The target is a Clp R domain-containing protein from Corynebacterium, and the sequence used here may be a single domain of it. The site is a mostly helical surface that mixes charged, polar and hydrophobic side chains.

Target sequence: MELTPRAKTILTTAEAIARESGADKVGAEHIQLALLADTSSVPYQVINAECDAQFLRKKLLEHIDSNGYKQSTNRARFLD

The binder is an antibody Fv, made of the variable domains of a heavy chain (HC) and a light chain (LC).

Starting design: VH: QITLKESGPTLVKPTQTLTLTCTVSGFSLTSYAVHWIRQPPGKALEWLGVIYKNGDKDYNAAFMSRLTITKDNSKNQVVLTMNNMDPVDTATYYCARNDGYISALDYWGQGTLVTVSS VL: DIQMTQSPSSLSASVGDRVTITCKASQDVRAFLAWYQQKPGKAPKLLIYDATKRYTGVPDRFSGSGYGTDFTFTISSLQPEDIATYFCQQSAGKTDTFGQGTKLEIK

In silico complex, binder last:
């Protein structure tokens, strides 16, 4: 099963976001941020029709950059 | 047809509270976010904050201790309240609409100059 | 906060010239970048959104390029009515920030 070009870009963006935040692994929060990083994307536009996609994106950014998130991102949260 | 208009006092004394009202027409506050921006004379624009469609807010950290943004969707009004005004707060204050499709301010009010002096 | 640094601060050019203005962001803002025109005594007007997309009704001579931290705004052939201050805005971070502006004069 192949990824679409947009899906590949989302995963690459999620990896970049994870590295910028100091994370060891890509988590769901980084994928969520990557989905919201393109205002022309279907996920962004669908969400923005119902609520403020920019508000959600900025709150998620705030959360992953907080001391509470950094302390809570230990390996136990990312392990299956 | 889309308009925003700022109204309120043009002269405020130091330490007083500023209250400005942005009255909108041609769109619903349930469909678009509204931002507040100010511009001191001859200086750069400063973003103050935003109130989103659902009533949630974000404020510029530099102002958040004395800034409140509220709205009344049925009255088409967004209200800025800024406590403890100082002469450095003298500026033209704008409200502007954020287009929900784009992350940019597509319509701006004409602005209102607020002077803070003794 | 993400700082936006514009260059140059002011610029004088002749009608018909190609004008280029840059913005640099202190952090990656991806495409969350807009360009505005502000004439004296008036509110800003949106020209470019998403770094590269021309807003409705904006003439073809205005364009934007860039992604991430380095952005360029171009007027391909300067017209007399383009006298204004131009500035960028990022909306990627929690706090939106504006560049300090570039005052454009026509010689």

Numbering runs sequentially along each chain, and residues without an HC or LC label belong to the target. Every structure and outcome here is computed, not measured.

In the starting model, HC CDR2 lies against Asn48, Cys51, Asp52 and Phe55, while HC CDR3 reaches Gln45 and Gln54. LC CDR3 meets Arg57, Lys58 and Glu62, and LC CDR1 reaches Glu20, Ala37 and Thr39. Each step makes one mutation in the incumbent, the best design so far, and is judged against it.

Step 1, LC G93A, gives a poorer predicted binder and is dropped. LC Gly93, in CDR3, hydrogen bonds to Lys58 through its backbone. With alanine, the Fv cannot be placed reliably on the target, so there are no new contacts to inspect. Glycine allows backbone shapes that other residues resist, and the loop may need one here.

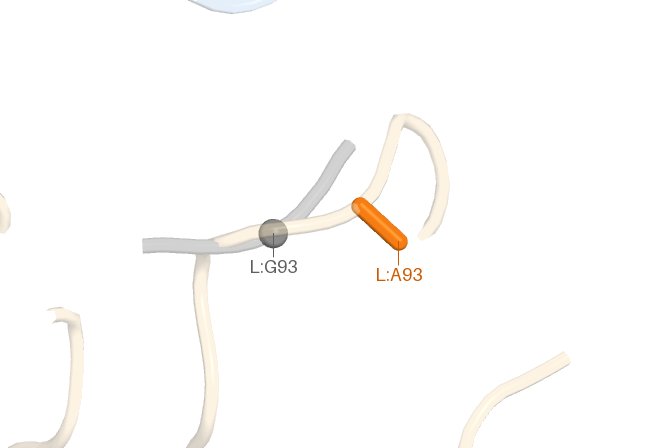
LC G93A, with no target residue near enough to draw; close-ups show the old side chain in gray, the new in orange and target residues in blue. The close-ups each come from a single predicted structure, whose polar contacts are dashed; the text goes by what most predictions agree on, which may be fewer bonds.

Step 2 tries LC A92W next door, and predicted affinity falls. LC Ala92 makes a backbone hydrogen bond to Arg57, whereas the tryptophan variant has no trustworthy binding geometry. The large fused rings may be hard to fit while keeping that bond. Alanine stays.

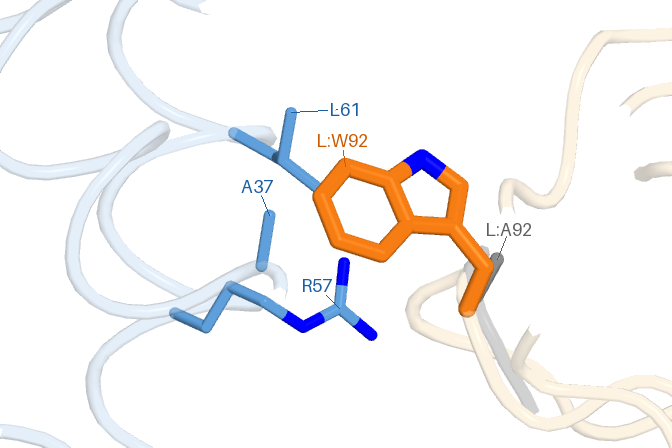
LC A92W, laid onto the incumbent's pose, with Ala37, Arg57 and Leu61.

In step 3, HC G100Y is predicted to be harmful and is set aside. HC Gly100, in CDR3, only grazes Tyr44 and Asn48, and with tyrosine the model settles on no convincing complex. Light contact does not always mean spare room: a ring here may crowd the target or distort the loop.

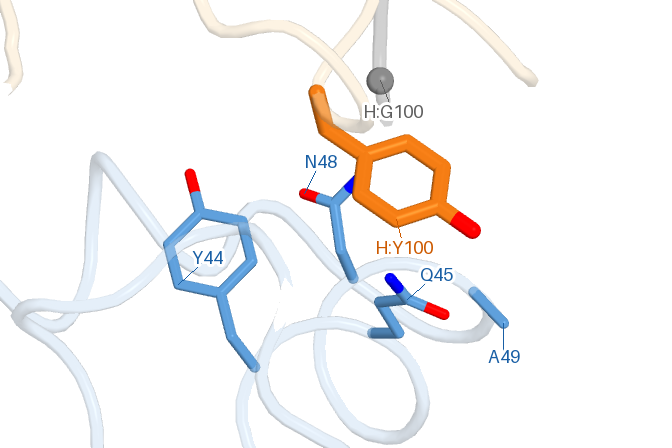
HC G100Y, superimposed on the incumbent's pose, with Tyr44, Gln45, Asn48 and Ala49.

Step 4 makes HC D56N, and predicted affinity rises. HC Asp56, in CDR2, rests against Phe55. Asparagine keeps that contact and adds a hydrogen bond to Asp52. The likely advantage is that a neutral amide of similar size can donate a hydrogen bond to a carboxylate that aspartate would repel.

The neighbors adjust too. HC Lys53 trades its packing against Cys51 and Asp52 for a salt bridge with Asp52. HC Asn54 gains hydrogen bonds to the Glu50 backbone and, through its own backbone, to Asp52, while LC Ser91 loses its backbone bond to Gln54. This variant becomes the incumbent.

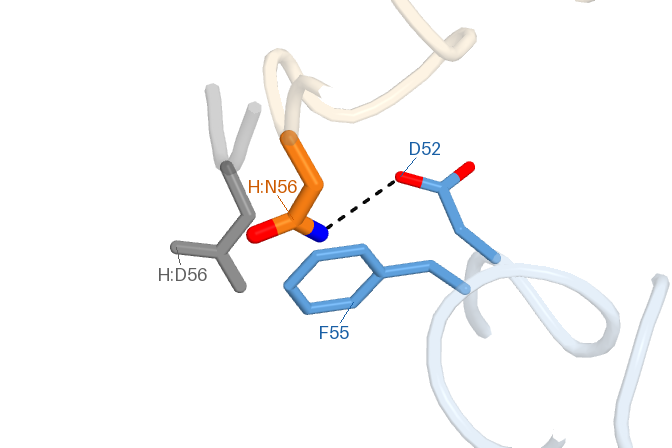
HC D56N beside Asp52 and Phe55.

Step 5, HC D58I, is predicted to be advantageous. HC Asp58, also in CDR2, forms a salt bridge with Lys59 in the starting model, but in the incumbent it merely leans on Phe55. Isoleucine packs against both Phe55 and Lys58. A branched hydrocarbon probably suits the aromatic ring and the lysine's nonpolar stem better than a carboxylate, which is costly to shield from water. HC Ile58 is carried forward with HC Asn56.

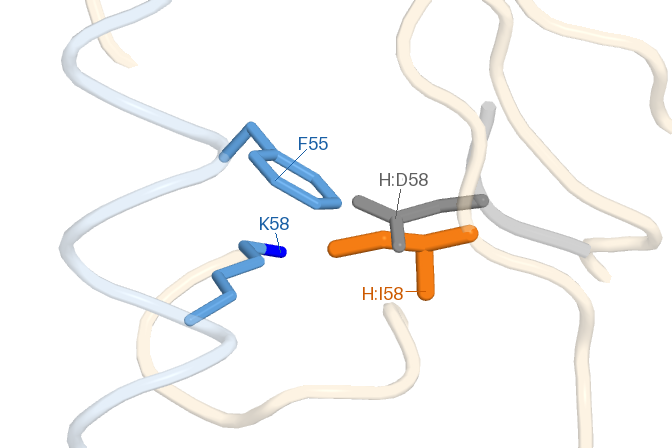
HC D58I with Phe55 and Lys58.

With HC G100P in step 6, predicted affinity is lower. HC Gly100 now has a backbone hydrogen bond to Tyr44, which proline preserves, but neighboring HC Tyr101 loses its packing against Asn48. Proline restricts the backbone and may nudge the next residue out of place. Glycine is retained.

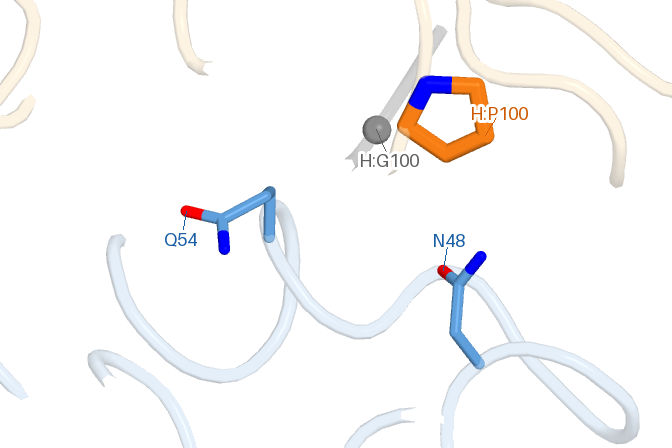
HC G100P with Asn48 and Gln54.

Step 7, HC K53E, yields a far poorer predicted binder and is discarded. HC Lys53 hydrogen bonds to the backbones of Asn48 and Cys51, lies against Asn48, and holds Asp52 through both a backbone hydrogen bond and a salt bridge. The glutamate variant finds no dependable placement. Reversing the charge plausibly both repels Asp52 and removes the donor that the target's backbone carbonyls need.

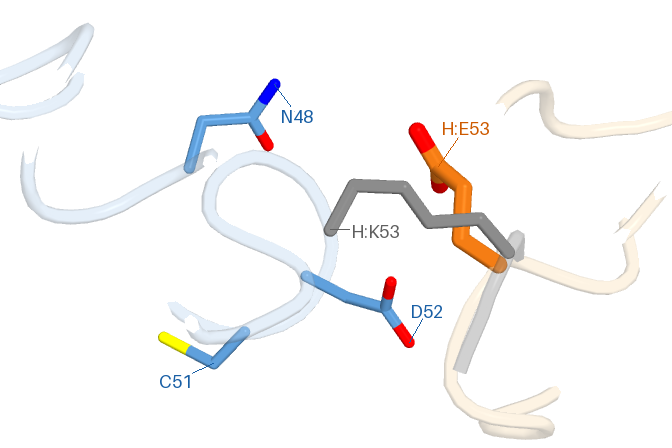
HC K53E, overlaid on the incumbent's pose, with Asn48, Cys51 and Asp52.

Step 8 introduces HC I102Y, and predicted affinity falls sharply. HC Ile102, in CDR3, has no persistent contact with the target, yet with tyrosine the whole binding arrangement becomes uncertain. The contacts do not explain this. Isoleucine, which stays, may support the shape of the loop.

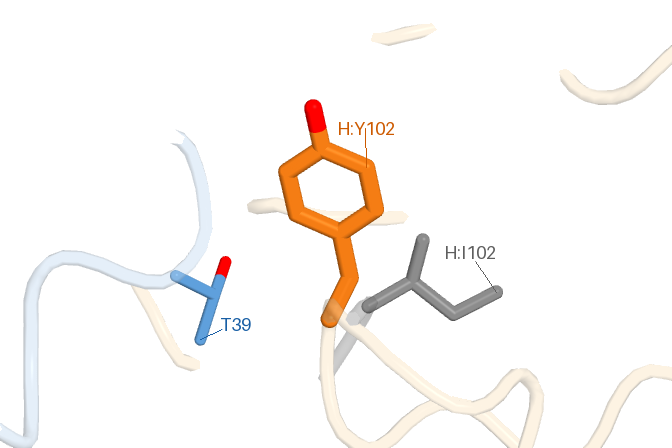
HC I102Y, laid onto the incumbent's pose, with Thr39.

In step 9, HC N56P is predicted to be damaging. Proline still touches Phe55 but lacks the asparagine's hydrogen bond to Asp52. HC Asn54 picks up a bond to Asp52, while LC Lys94 loses both its packing against Glu62 and its unfavorable closeness to Lys59. The missing amide or a stiffer loop could account for the result, and asparagine remains.

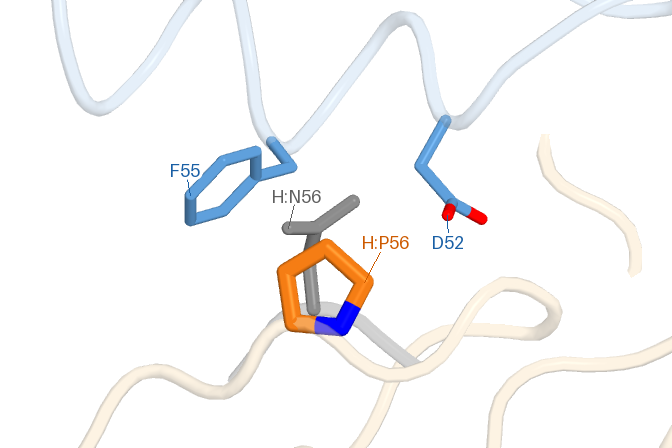
HC N56P with Asp52 and Phe55.

Step 10, HC Y101F, is predicted to be tolerated, with about the same result as the incumbent. Both rings lie against Tyr44, Gln45 and Asn48, and both residues make a backbone hydrogen bond to Thr39. Only the tyrosine's hydrogen bond to Asn48 disappears, which suggests that the hydroxyl contributes little. With no clear gain, tyrosine stays.

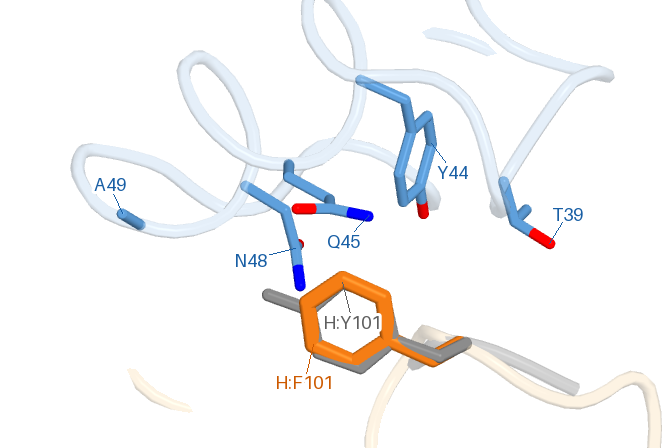
HC Y101F among Thr39, Tyr44, Gln45, Asn48 and Ala49.

Step 11 makes HC K53Y, and predicted affinity is much lower. Where lysine ties together Asn48, Cys51 and Asp52, tyrosine leaves no credible model of the complex. Tyrosine is neutral, so charge repulsion cannot explain both this result and the glutamate one. The common factor is probably the loss of a flexible, positively charged donor. Lysine is kept.

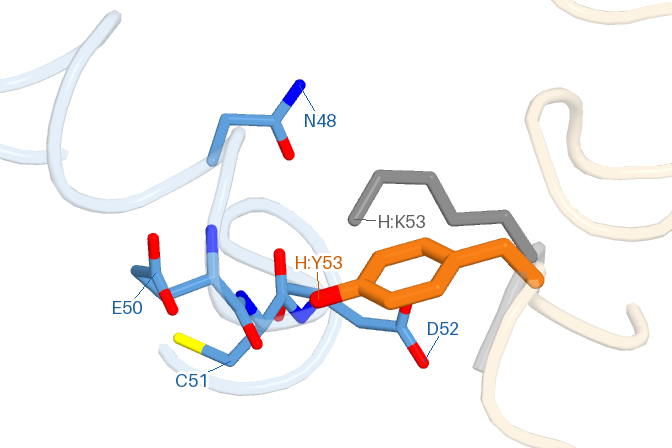
HC K53Y, superimposed on the incumbent's pose, with Asn48, Glu50, Cys51 and Asp52.

In step 12, LC A92G is predicted to be harmless. The backbone hydrogen bond to Arg57 survives without the methyl group. LC Arg30 moves away from the like-charged Arg57 and regains a salt bridge with Glu20, present at the start but absent in the incumbent. These shifts bring no clear benefit, so glycine is not adopted.

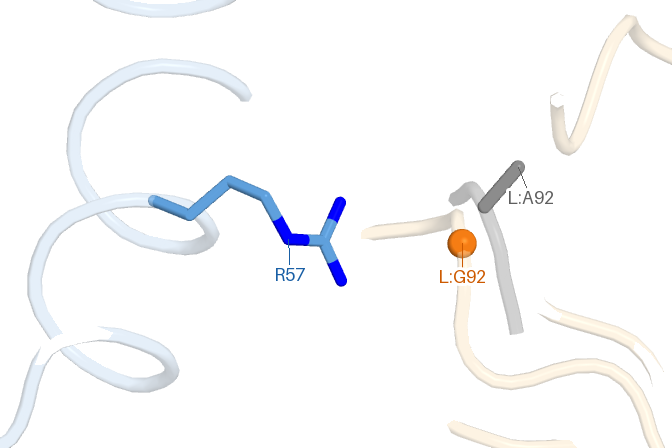
LC A92G beside Arg57.

Step 13, LC A92Y, gives a better predicted binder. Tyrosine keeps the backbone hydrogen bond to Arg57 and adds packing against Arg57 and Leu61. LC Phe32 gains contact with Thr39, and LC Arg30 again leaves Arg57 and pairs with Glu20.

Glycine produces the same LC Arg30 shift without a gain, so the added packing is the likelier cause. An aromatic ring suits both arginine and leucine as neighbors, although the tryptophan result suggests that its size or shape matters. LC Tyr92 joins the incumbent.

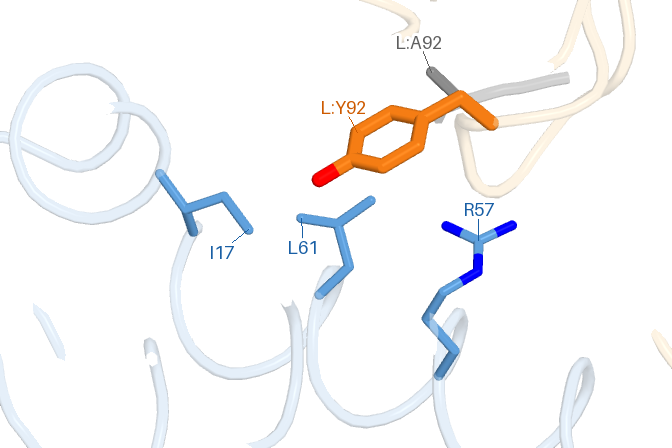
LC A92Y with Ile17, Arg57 and Leu61.

Step 14 tries HC G55R, and predicted affinity is essentially unchanged. Glycine and arginine alike make only glancing contact with Asp52, and no salt bridge forms. The new side chain probably points toward solvent, where its charge would do little. The incumbent stands.

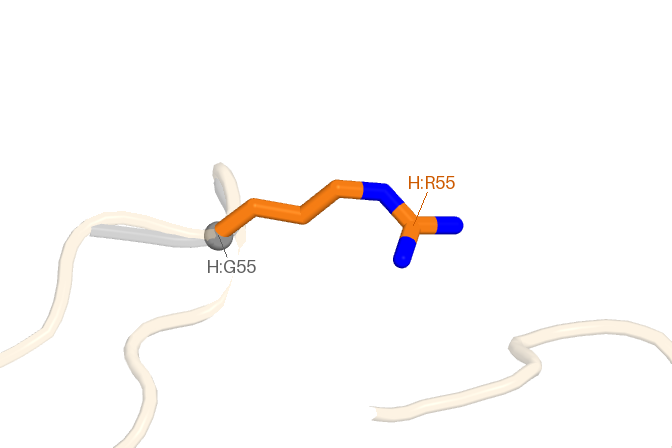
HC G55R, with no target residue close enough to be shown.

Step 15, LC Y92E, is predicted to be severely damaging. The ring that lies against Arg57 and Leu61 is gone, and the Fv no longer has a well-defined position. Loss of the ring seems only part of the explanation, since alanine and glycine both support a bound model. Despite the nearby arginine, a carboxylate may be poorly suited to this partly nonpolar patch. Tyrosine stays.

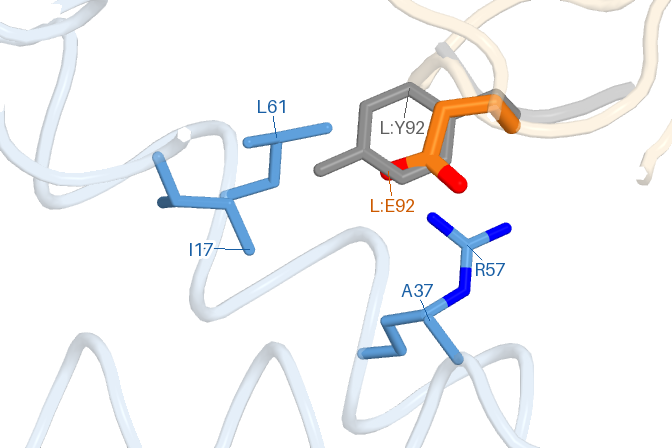
LC Y92E, overlaid on the incumbent's pose, with Ile17, Ala37, Arg57 and Leu61.

With HC G100N in step 16, predicted affinity falls steeply. Asparagine keeps the backbone hydrogen bond to Tyr44 and adds one to Gln54, so the contacts do not account for the loss. Tyrosine, proline and asparagine all fare worse here, which suggests that the loop needs glycine's small size or backbone freedom. The mutation is dropped.

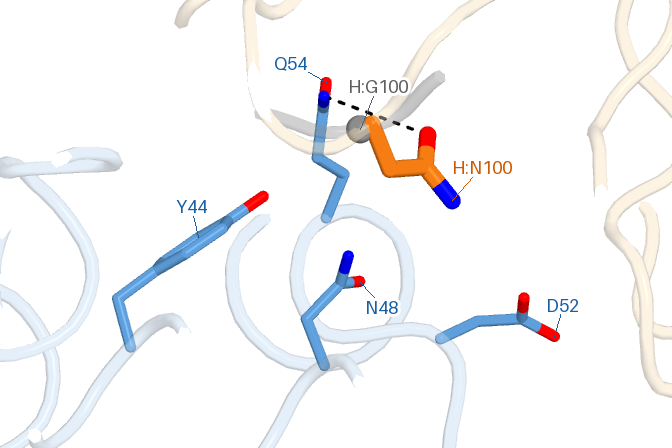
HC G100N with Tyr44, Asn48, Asp52 and Gln54.

The best design overall carries HC D56N, HC D58I and LC A92Y. It is a far better predicted binder than the start, although its interface is modelled with only moderate confidence.

Final design: VH: QITLKESGPTLVKPTQTLTLTCTVSGFSLTSYAVHWIRQPPGKALEWLGVIYKNGNKIYNAAFMSRLTITKDNSKNQVVLTMNNMDPVDTATYYCARNDGYISALDYWGQGTLVTVSS VL: DIQMTQSPSSLSASVGDRVTITCKASQDVRAFLAWYQQKPGKAPKLLIYDATKRYTGVPDRFSGSGYGTDFTFTISSLQPEDIATYFCQQSYGKTDTFGQGTKLEIK

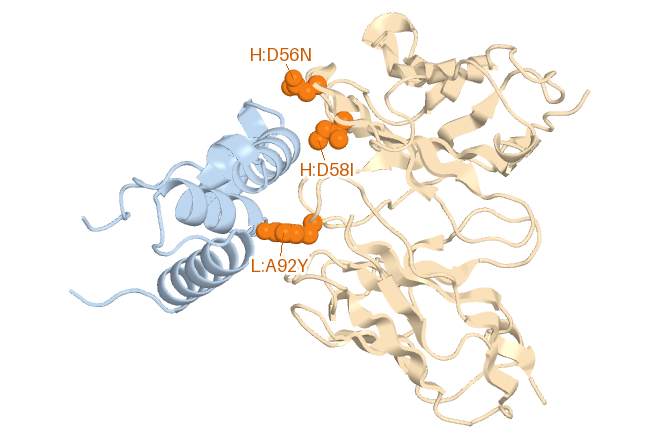
The whole final complex, with the target in pale blue, the binder in pale orange and the side chains that differ from the start as orange spheres.

On the heavy chain, the predictions favor hydrogen bond donors around Asp52 and nonpolar surface against Phe55. That means lysine at HC 53, pairing with Asp52 and reaching the Asn48 and Cys51 backbones, and a neutral amide at HC 56. A hydrophobic side chain such as isoleucine at HC 58 joins HC Tyr52 against Phe55. Along Tyr44, Gln45 and Asn48, either tyrosine or phenylalanine serves at HC 101.

On the light chain, they favor a backbone at LC 91 to 93 that hydrogen bonds to Arg57 and Lys58, with tyrosine at LC 92 covering Arg57 and Leu61. Modelled salt bridges from LC Arg30 to Glu20, LC Lys94 to Glu62 and LC Asp96 to Lys58 surround this patch, though no step tests them directly.

The predictions argue against replacing HC Lys53, against acidic side chains at HC 53, 56 and 58 or LC 92, and against proline at HC 56 or tryptophan at LC 92. They also favor leaving HC Gly100, HC Ile102 and LC Gly93 alone, probably because these residues shape the loops that make the contacts.